# Nanobody variants against the addiction module antitoxin

Target, the addiction module antitoxin: MESMKLLKTLMSIKRLCVKYEIRVLKEYKKNYKKLTLKEKDLVDEIVYRLSNNETLERKYKDHKLKGEFKELRECHVKPDLLLIYQKQDDKLILTCINIGSHSELF

Starting nanobody, numbered sequentially along its chain: EVQVVESGGGLVQPGGSLRLSCAASGFTSSSSPGIIAWYRQAPGNQHERVAIIFGSGSTNYPDSVKGRFTISRDNAKNTGYLQMNSLKSEDTAVYYCARIFFNSDDVEFITYWGQGTQVTVSS

Folding the sequences together gives this model.
């Protein structure tokens, strides 16, 4: 009983110590500036949580892209506002590739 | 200049309640209205995050305070709150408010800390 509580505490501390360096590409930076304050707030929440190694809830539909974009991920900041990102666990780098609607990105 | 000021700390008996406030001023237009978090530090311990609220209204708490602490915000007043109920002696600490903003020019989250407010739970 007590050993399981200690293990959970240590695992929580280890998760809090894992932090990714954030990088952004020019297209992300350009499109981010066009976002409303509410949209910036939503994407900043997601980027903050990802940089702290959190798993996103199912509603964000976070998933790997297929084909030639094999190391990239997409999540839905809101139904038609998509964040394209890369998370390199071996380097502790989170790169924000682009942000925009489905039609703007694809 | 950005300033973050905590208030509402004090001495309270076990089982009691306190509400902390985190007022901020001096912000210019930024990428978002920001994230508010509360941390605490007791002597000899490292900082522990006890609550976080995002601009969406989403919140998170560690198991040590879940169900007893509630974070909220009033964006019109640029103020965050931490309602602390069912306080225990182990909740005794200095409580710090953090205001966290994404700076898109420097590509980093910048944290502004208050000076802290003492909470003492003592019989």
């Amino acid at each position: 009983m007590e050993s399981m509580k200690l293990l959970k505490t240590l695992m929580s501390i280890k998760r809090l110590c894992v932090k990714y360096e954030i990088r952004v590409l020019k297209e992300y930076k350009k499109n981010y500036k066009k976002l409303t304050l509410k949209e910036k707030d939503l994407v900043d929440e997601i980027v903050y949580r990802l940089s702290n190694n959190e798993t996103l809830e199912r509603k964000y539909k976070d998933h790997k892209l297929k084909g030639e974009f094999k190391e990239l991920r997409e999540c839905h900041v809101k139904p038609d506002l998509l964040l394209i990102y890369q998370k390199q666990d071996d380097k502790l780098i989170l790169t924000c590739i682009n942000i925009g609607s489905h039609s703007e990105l694809f | 200049e950005v300033q973050v000021v905590e208030s509402g700390g004090g001495l309270v008996q076990p089982g009691g309640s306190l509400r902390l406030s985190c007022a901020a001023s001096g912000f210019t237009s930024s990428s978002s209205p920001g994230i508010i978090a509360w941390y605490r530090q007791a002597p000899g311990n490292q900082h522990e995050r006890v609550a976080i609220i995002f601009g969406s209204g989403s919140t998170n708490y560690p198991d040590s305070v879940k169900g007893r602490f509630t974070i909220s915000r009033d964006n019109a007043k640029n103020t965050g709150y931490l309602q602390m109920n069912s306080l225990k002696s182990e909740d005794t600490a200095v409580y710090y408010c953090a205001r966290i903003f994404f700076n898109s020019d420097d590509v980093e989250f910048i944290t502004y800390w208050g000076q802290g407010t003492q909470v003492t739970v003592s019989s």

All structures and binding changes here are computed, not measured, with each outcome reflecting how a structure prediction model scores the variant's interface.

## CDR2 and CDR1 along the target's D41–R49 helix

Trial 1 makes F54→R in CDR2, replacing a ring that lies against target E45, Y48 and R49. The result is a large predicted loss, and the starting design remains the template, the design on which the next edit is made. The model cannot place the variant reliably, so its contacts are unknown. Plausibly, arginine gives up aromatic packing while bringing a positive charge near target R49.

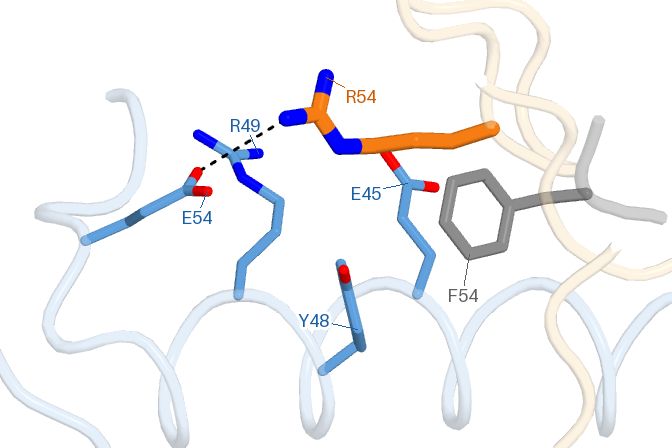
F54→R beside target E45, Y48, R49 and E54, with the old side chain gray, the new one orange and target residues blue. Each close-up shows one of several predicted models, with close polar atoms joined by dashes; the discussion ignores those that don't recur across predictions.

Trial 2 makes G34→R in CDR1, where glycine only grazes target D41. The variant is a better predicted binder and becomes the template. R34 rests against D41 and forms a salt bridge with it, while binder framework residue H47 gains contact with target L16. Pairing with the acidic side chain is the likely benefit.

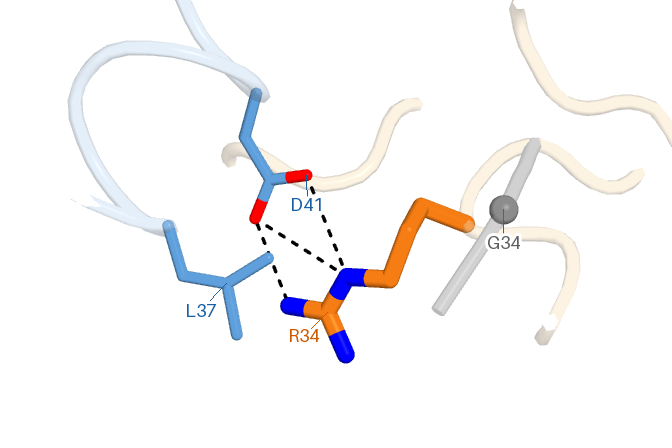
G34→R near target L37 and D41, with the old binder laid onto the new pose.

## CDR3 between strand and helix

Trial 3 tests F109→T, at a ring that spans target I22 on a strand and D44, V47 and Y48 on the helix. The edit is predicted to be neutral, and the template keeps F109. T109 makes no lasting target contact, and the binder shifts. Binder F102 picks up target V47 and Y48, and binder S56 meets target D41, although binder I52 leaves Y48 and binder V107 leaves target R23. This rearrangement may offset the missing ring.

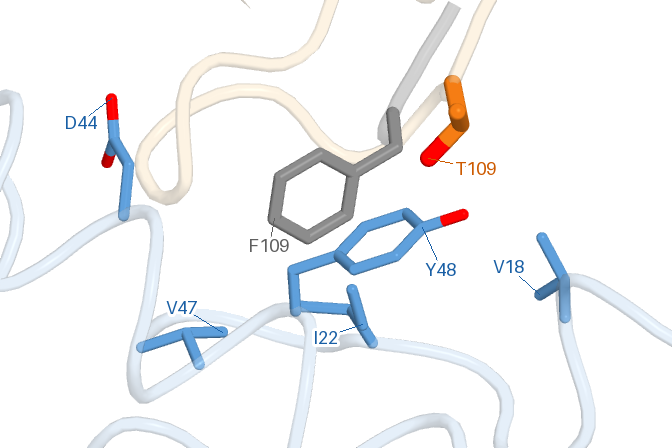
F109→T with target V18, I22, D44, V47 and Y48.

## The CDR2 turn at target E45

Trial 4 introduces S56→D, where the serine hydrogen-bonds to target E45. The variant is far inferior by the score and is set aside. In a shifted pose, D56 forms salt bridges with target R49 and K59 and a hydrogen bond with Y60, but sits close to the target's acidic E45 and E57. Binder R34 loses its salt bridge, and binder S58 its hydrogen bond to E45. Charge repulsion and these losses probably outweigh the new pairings.

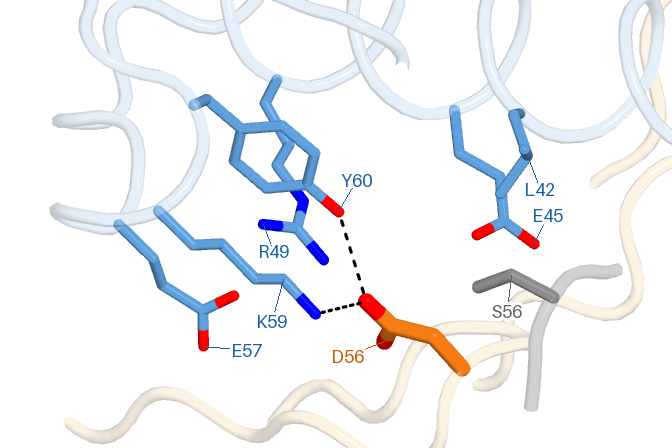
S56→D among target L42, E45, R49, E57, K59 and Y60.

Trial 5 combines I52→M + S56→H; in the template, I52 leans on target Y48 and S56 bonds to E45. The pair comes out behind in the prediction and is dropped. M52 still meets Y48, and H56 keeps the hydrogen bond while contacting target D41, L42 and E45. The pose moves, bringing binder R34 against target L37. The contacts do not explain the loss, and neither edit can be blamed alone.

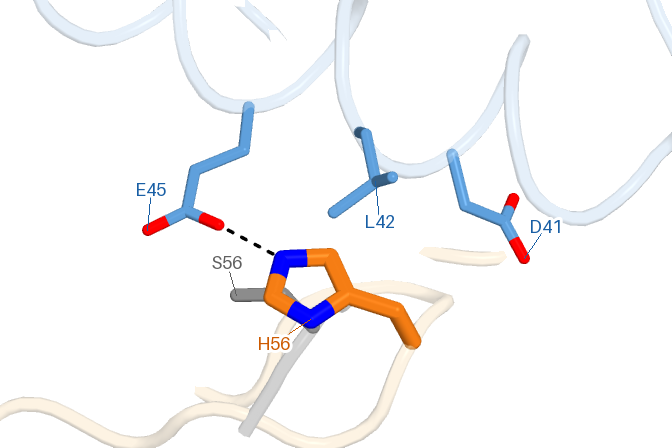
S56→H with target D41, L42 and E45.

Trial 6 pairs G55→L + S56→A, changing a glycine that skims target D41 and the serine bonded to E45. Together they are predicted to be strongly deleterious, so the template stands. L55 settles against D41, A56 only brushes target L42, and binder F109 loses target D44. The missing hydroxyl could be responsible, as could the loss of glycine's flexibility in the turn; the trial does not separate them.

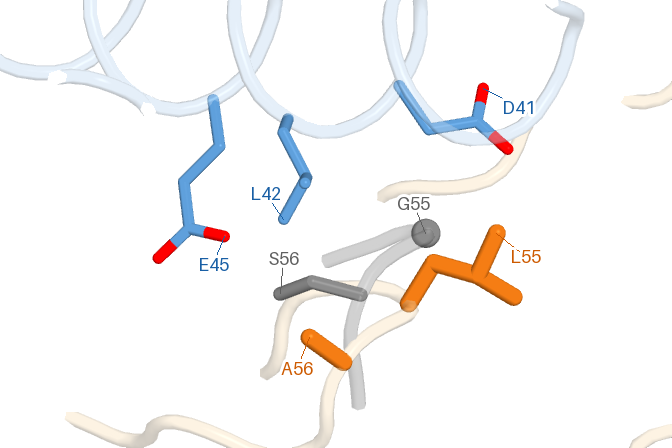
G55→L + S56→A beside target D41, L42 and E45.

## The CDR3 tip at the target's Y28–K33 helix

Trial 7 makes S104→V, where the serine sits against target Y32. This is a predicted gain, and V104 joins R34 in the template. Valine contacts target K29 and K33 as well as Y32, and neighboring binder D105 gains a salt bridge with K33. A branched nonpolar side chain probably suits the surface formed by the tyrosine ring and the hydrocarbon stems of the lysines.

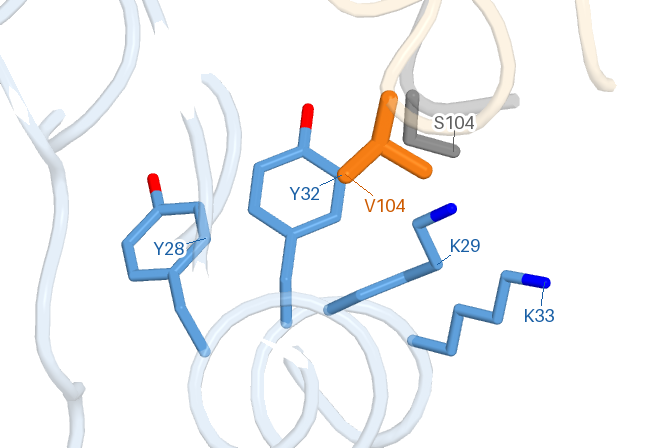
S104→V with target Y28, K29, Y32 and K33.

## CDR2 and CDR3 around target D44–R49

Trial 8 applies F54→L + F102→L. Binder F54 covers target E45, Y48 and R49, while F102 touches target I22, Y32 and D44. The variant is a much poorer predicted binder and is not kept. No dependable pose emerges. Leucine preserves hydrophobic character, so the result suggests that ring size or shape matters at one or both positions.

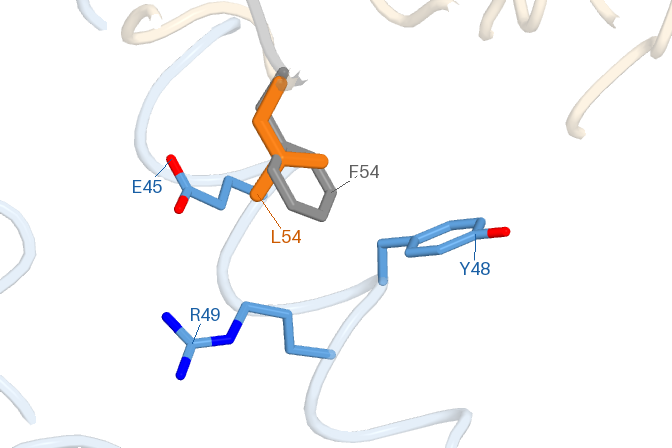
F54→L near target E45, Y48 and R49, with the variant laid onto the earlier design's pose.

Trial 9 makes F109→V, at the ring contacting target I22, D44, V47 and Y48. The variant is inferior by the score, and F109 stays. V109 has only glancing contact with target V18 and I22. Binder F102 gains target V47 but loses Y32, and binder V104 and V107 lose target K33 and I22, respectively. New contacts from binder D105 and W113 apparently do not compensate. Since the similarly sized threonine is neutral on an earlier template, the cost may depend on how the loop resettles more than on size alone.

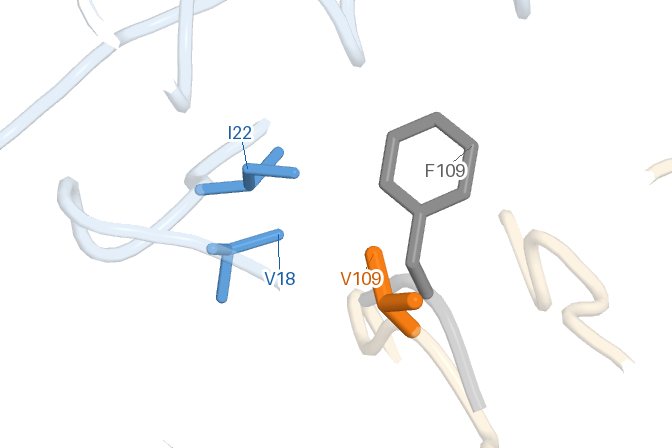
F109→V near target V18 and I22, with the old binder laid onto the new pose.

Trial 10 tests S58→T, at another CDR2 serine that hydrogen-bonds to target E45. The prediction is essentially unchanged, and the template retains serine. T58 preserves the bond and adds packing against E45, while binder I100 loses target Y48. Either small hydroxyl side chain seems to serve here.

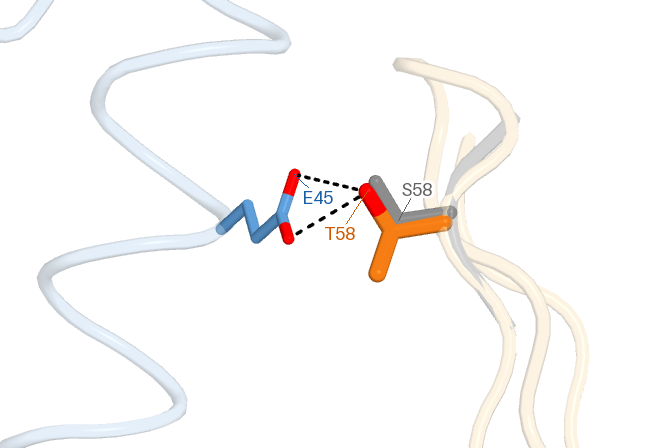
S58→T beside target E45.

## CDR1 and CDR3 at target D41 and the I22–V24 strand

Trial 11 combines R34→G + V107→A. Binder R34 touches target L37 and forms a salt bridge with D41, while V107 lies along target I22, R23 and V24. The variant comes out ahead in the prediction, and both edits enter the template. G34 scarcely reaches D41, but binder S32 now hydrogen-bonds to it and contacts L37. A107 keeps the strand contacts, and binder F102 gains target V24. Alanine may let CDR3 sit closer while S32 stands in for arginine, though neither edit is isolated on this template.

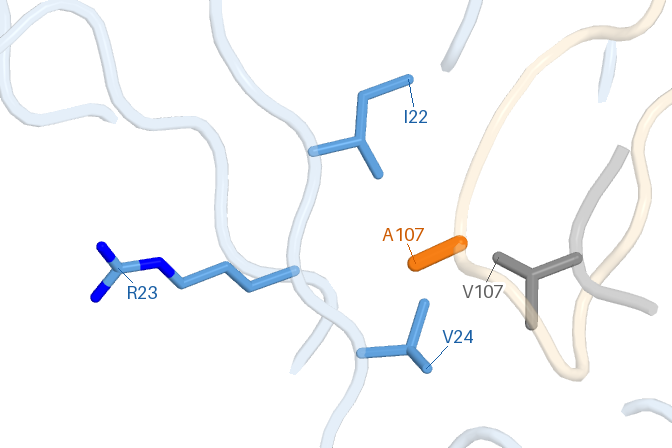
V107→A against target I22, R23 and V24.

Trial 12 introduces F109→R, where the ring still bridges target I22, D44, V47 and Y48. A large predicted loss follows, leaving the template as it is. R109 retains Y48 and hydrogen-bonds to target S51, but gives up the ring's other partners. Binder F102 also loses target Y32 and D44, and binder S32 loses L37. A long, charged side chain probably fits this largely nonpolar patch poorly and unsettles the packing around it.

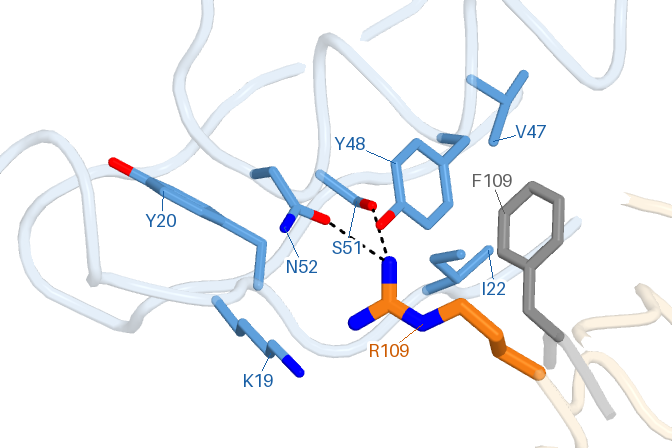
F109→R among target K19, Y20, I22, V47, Y48, S51 and N52.

## The rim at target K29, K33, L37 and D41

Trial 13 makes S29→I + V104→E. Binder S29 lightly touches target L37, and V104 nestles among target Y28, K29, Y32 and K33. The combination is predicted to be deleterious and is not carried forward. I29 finds no stable partner, E104 loses Y28 while keeping the rest, and binder S32 leaves L37. Glutamate forms no salt bridge with either lysine, so it may pay for partly burying its charge, but an effect of I29 cannot be excluded.

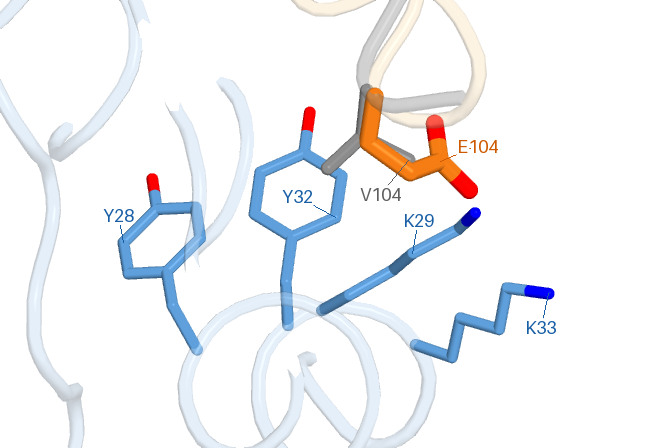
V104→E with target Y28, K29, Y32 and K33.

Trial 14 tests D105→W, replacing the aspartate that pairs with target K33. The variant is about level by the score, and D105 remains. W105 lies against target K29, the salt bridge is gone, and binder V104 loses K33. The new packing appears to roughly balance what is given up.

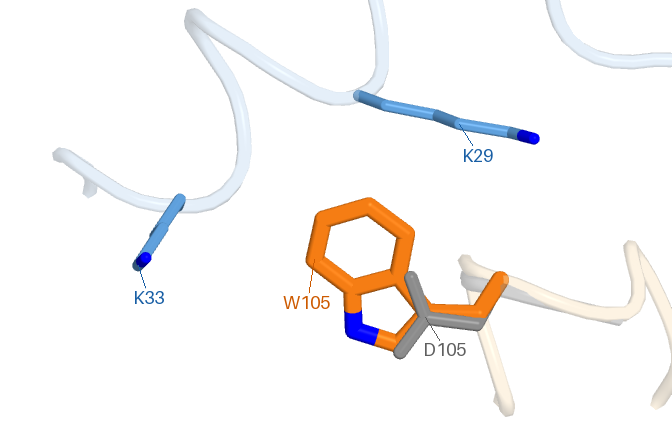
D105→W beside target K29 and K33.

Trial 15 makes P33→S in CDR1, where proline has only marginal contact with target D41. There is no clear predicted gain or loss, so proline stays. S33 hydrogen-bonds to D41 through its backbone and side chain, while binder S32 loses both D41 and L37. One serine seems simply to take over from its neighbor.

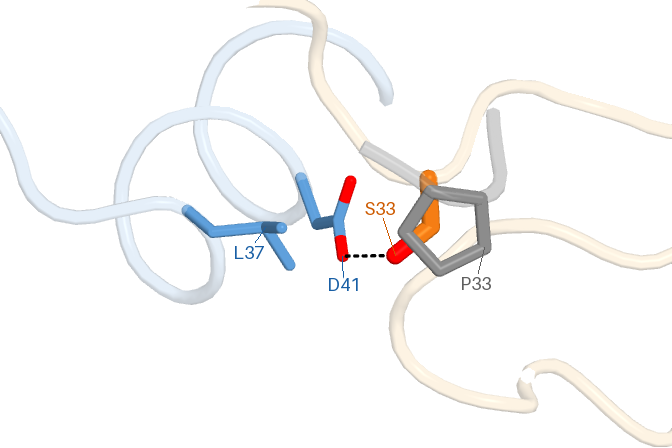
P33→S with target L37 and D41.

## CDR3 among target I22, V24, Y32 and D44

Trial 16 makes F102→Y, adding a hydroxyl to the ring that contacts target I22, V24, Y32 and D44. The variant is a poorer predicted binder and is set aside. Y102 keeps Y32 and D44 but loses the strand residues I22 and V24, and binder S32 loses target L37. The hydroxyl's bulk or polarity probably moves the ring away from the nonpolar side of this site.

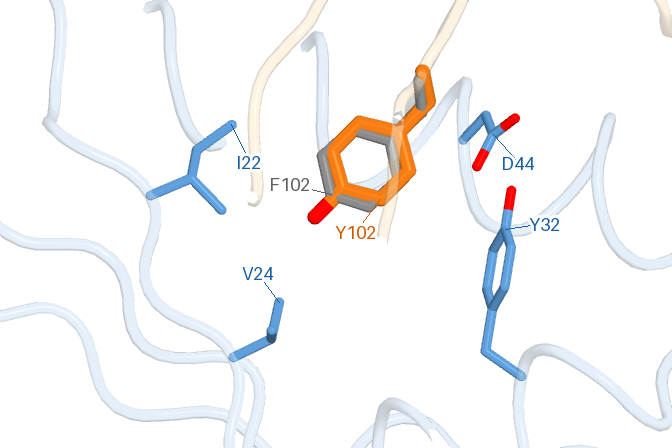
F102→Y among target I22, V24, Y32 and D44.

Trial 17 combines F102→W + A107→V, changing that same ring and the alanine lying along target I22, R23 and V24. The pair comes out behind in the prediction, and neither edit is kept. Both new residues retain their predecessors' partners, while binder V104 loses target Y28. Crowding by the larger side chains is possible, but the contacts explain little and do not single out either edit.

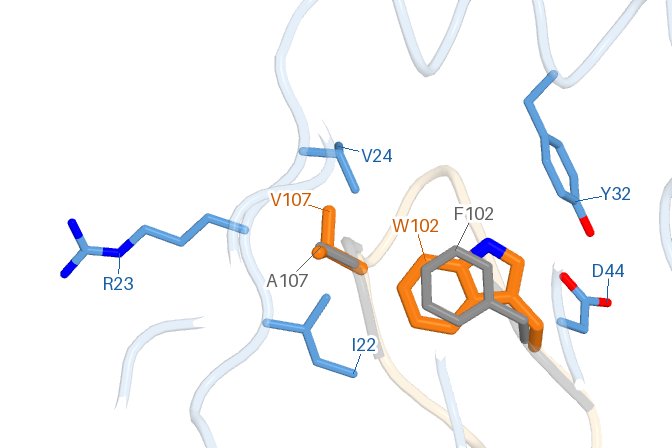
F102→W + A107→V with target I22, R23, V24, Y32 and D44.

## The interface as a whole

The best design is the template from trial 11, a far better predicted binder than the start, with a confidently modelled interface. Because position 34 returns to glycine, its net edits are S104→V + V107→A.

Final sequence: EVQVVESGGGLVQPGGSLRLSCAASGFTSSSSPGIIAWYRQAPGNQHERVAIIFGSGSTNYPDSVKGRFTISRDNAKNTGYLQMNSLKSEDTAVYYCARIFFNVDDAEFITYWGQGTQVTVSS

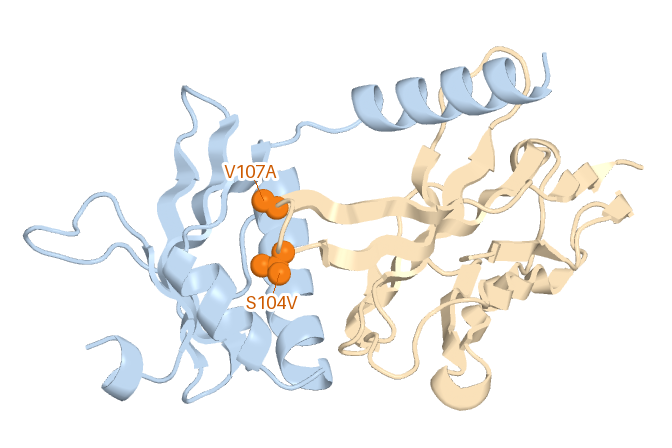
The final complex, with the target pale blue, the binder pale orange and side chains that differ from the start as orange spheres.

The predictions favor a binder that covers the target's D41–R49 helix and adjacent strand with aromatic and aliphatic side chains. Binder I35, I52, F54, I100 and F109 gather around target Y48, while F102 links the strand to target Y32 and D44. No tested replacement improves on phenylalanine at 54, 102 or 109, although threonine at 109 is tolerated with a shifted pose.

Around this core, the predictions favor small residues: serine at 56 to hydrogen-bond with target E45, and nonpolar valine at 104 against the Y28–K33 helix. Alanine at 107 on the strand is favored together with glycine at 34, while arginine at 34 helps on the starting design. Binder positions 33, 58 and 105 look more permissive, accepting serine, threonine and tryptophan, respectively.

The predictions disfavor arginine at 54 or 109 and aspartate at 56 strongly, and valine at 109 and tyrosine at 102 less so. Leucines at 54 and 102, histidine or alanine at 56, glutamate at 104 and tryptophan at 102 also warrant caution, though that evidence comes only from combined edits.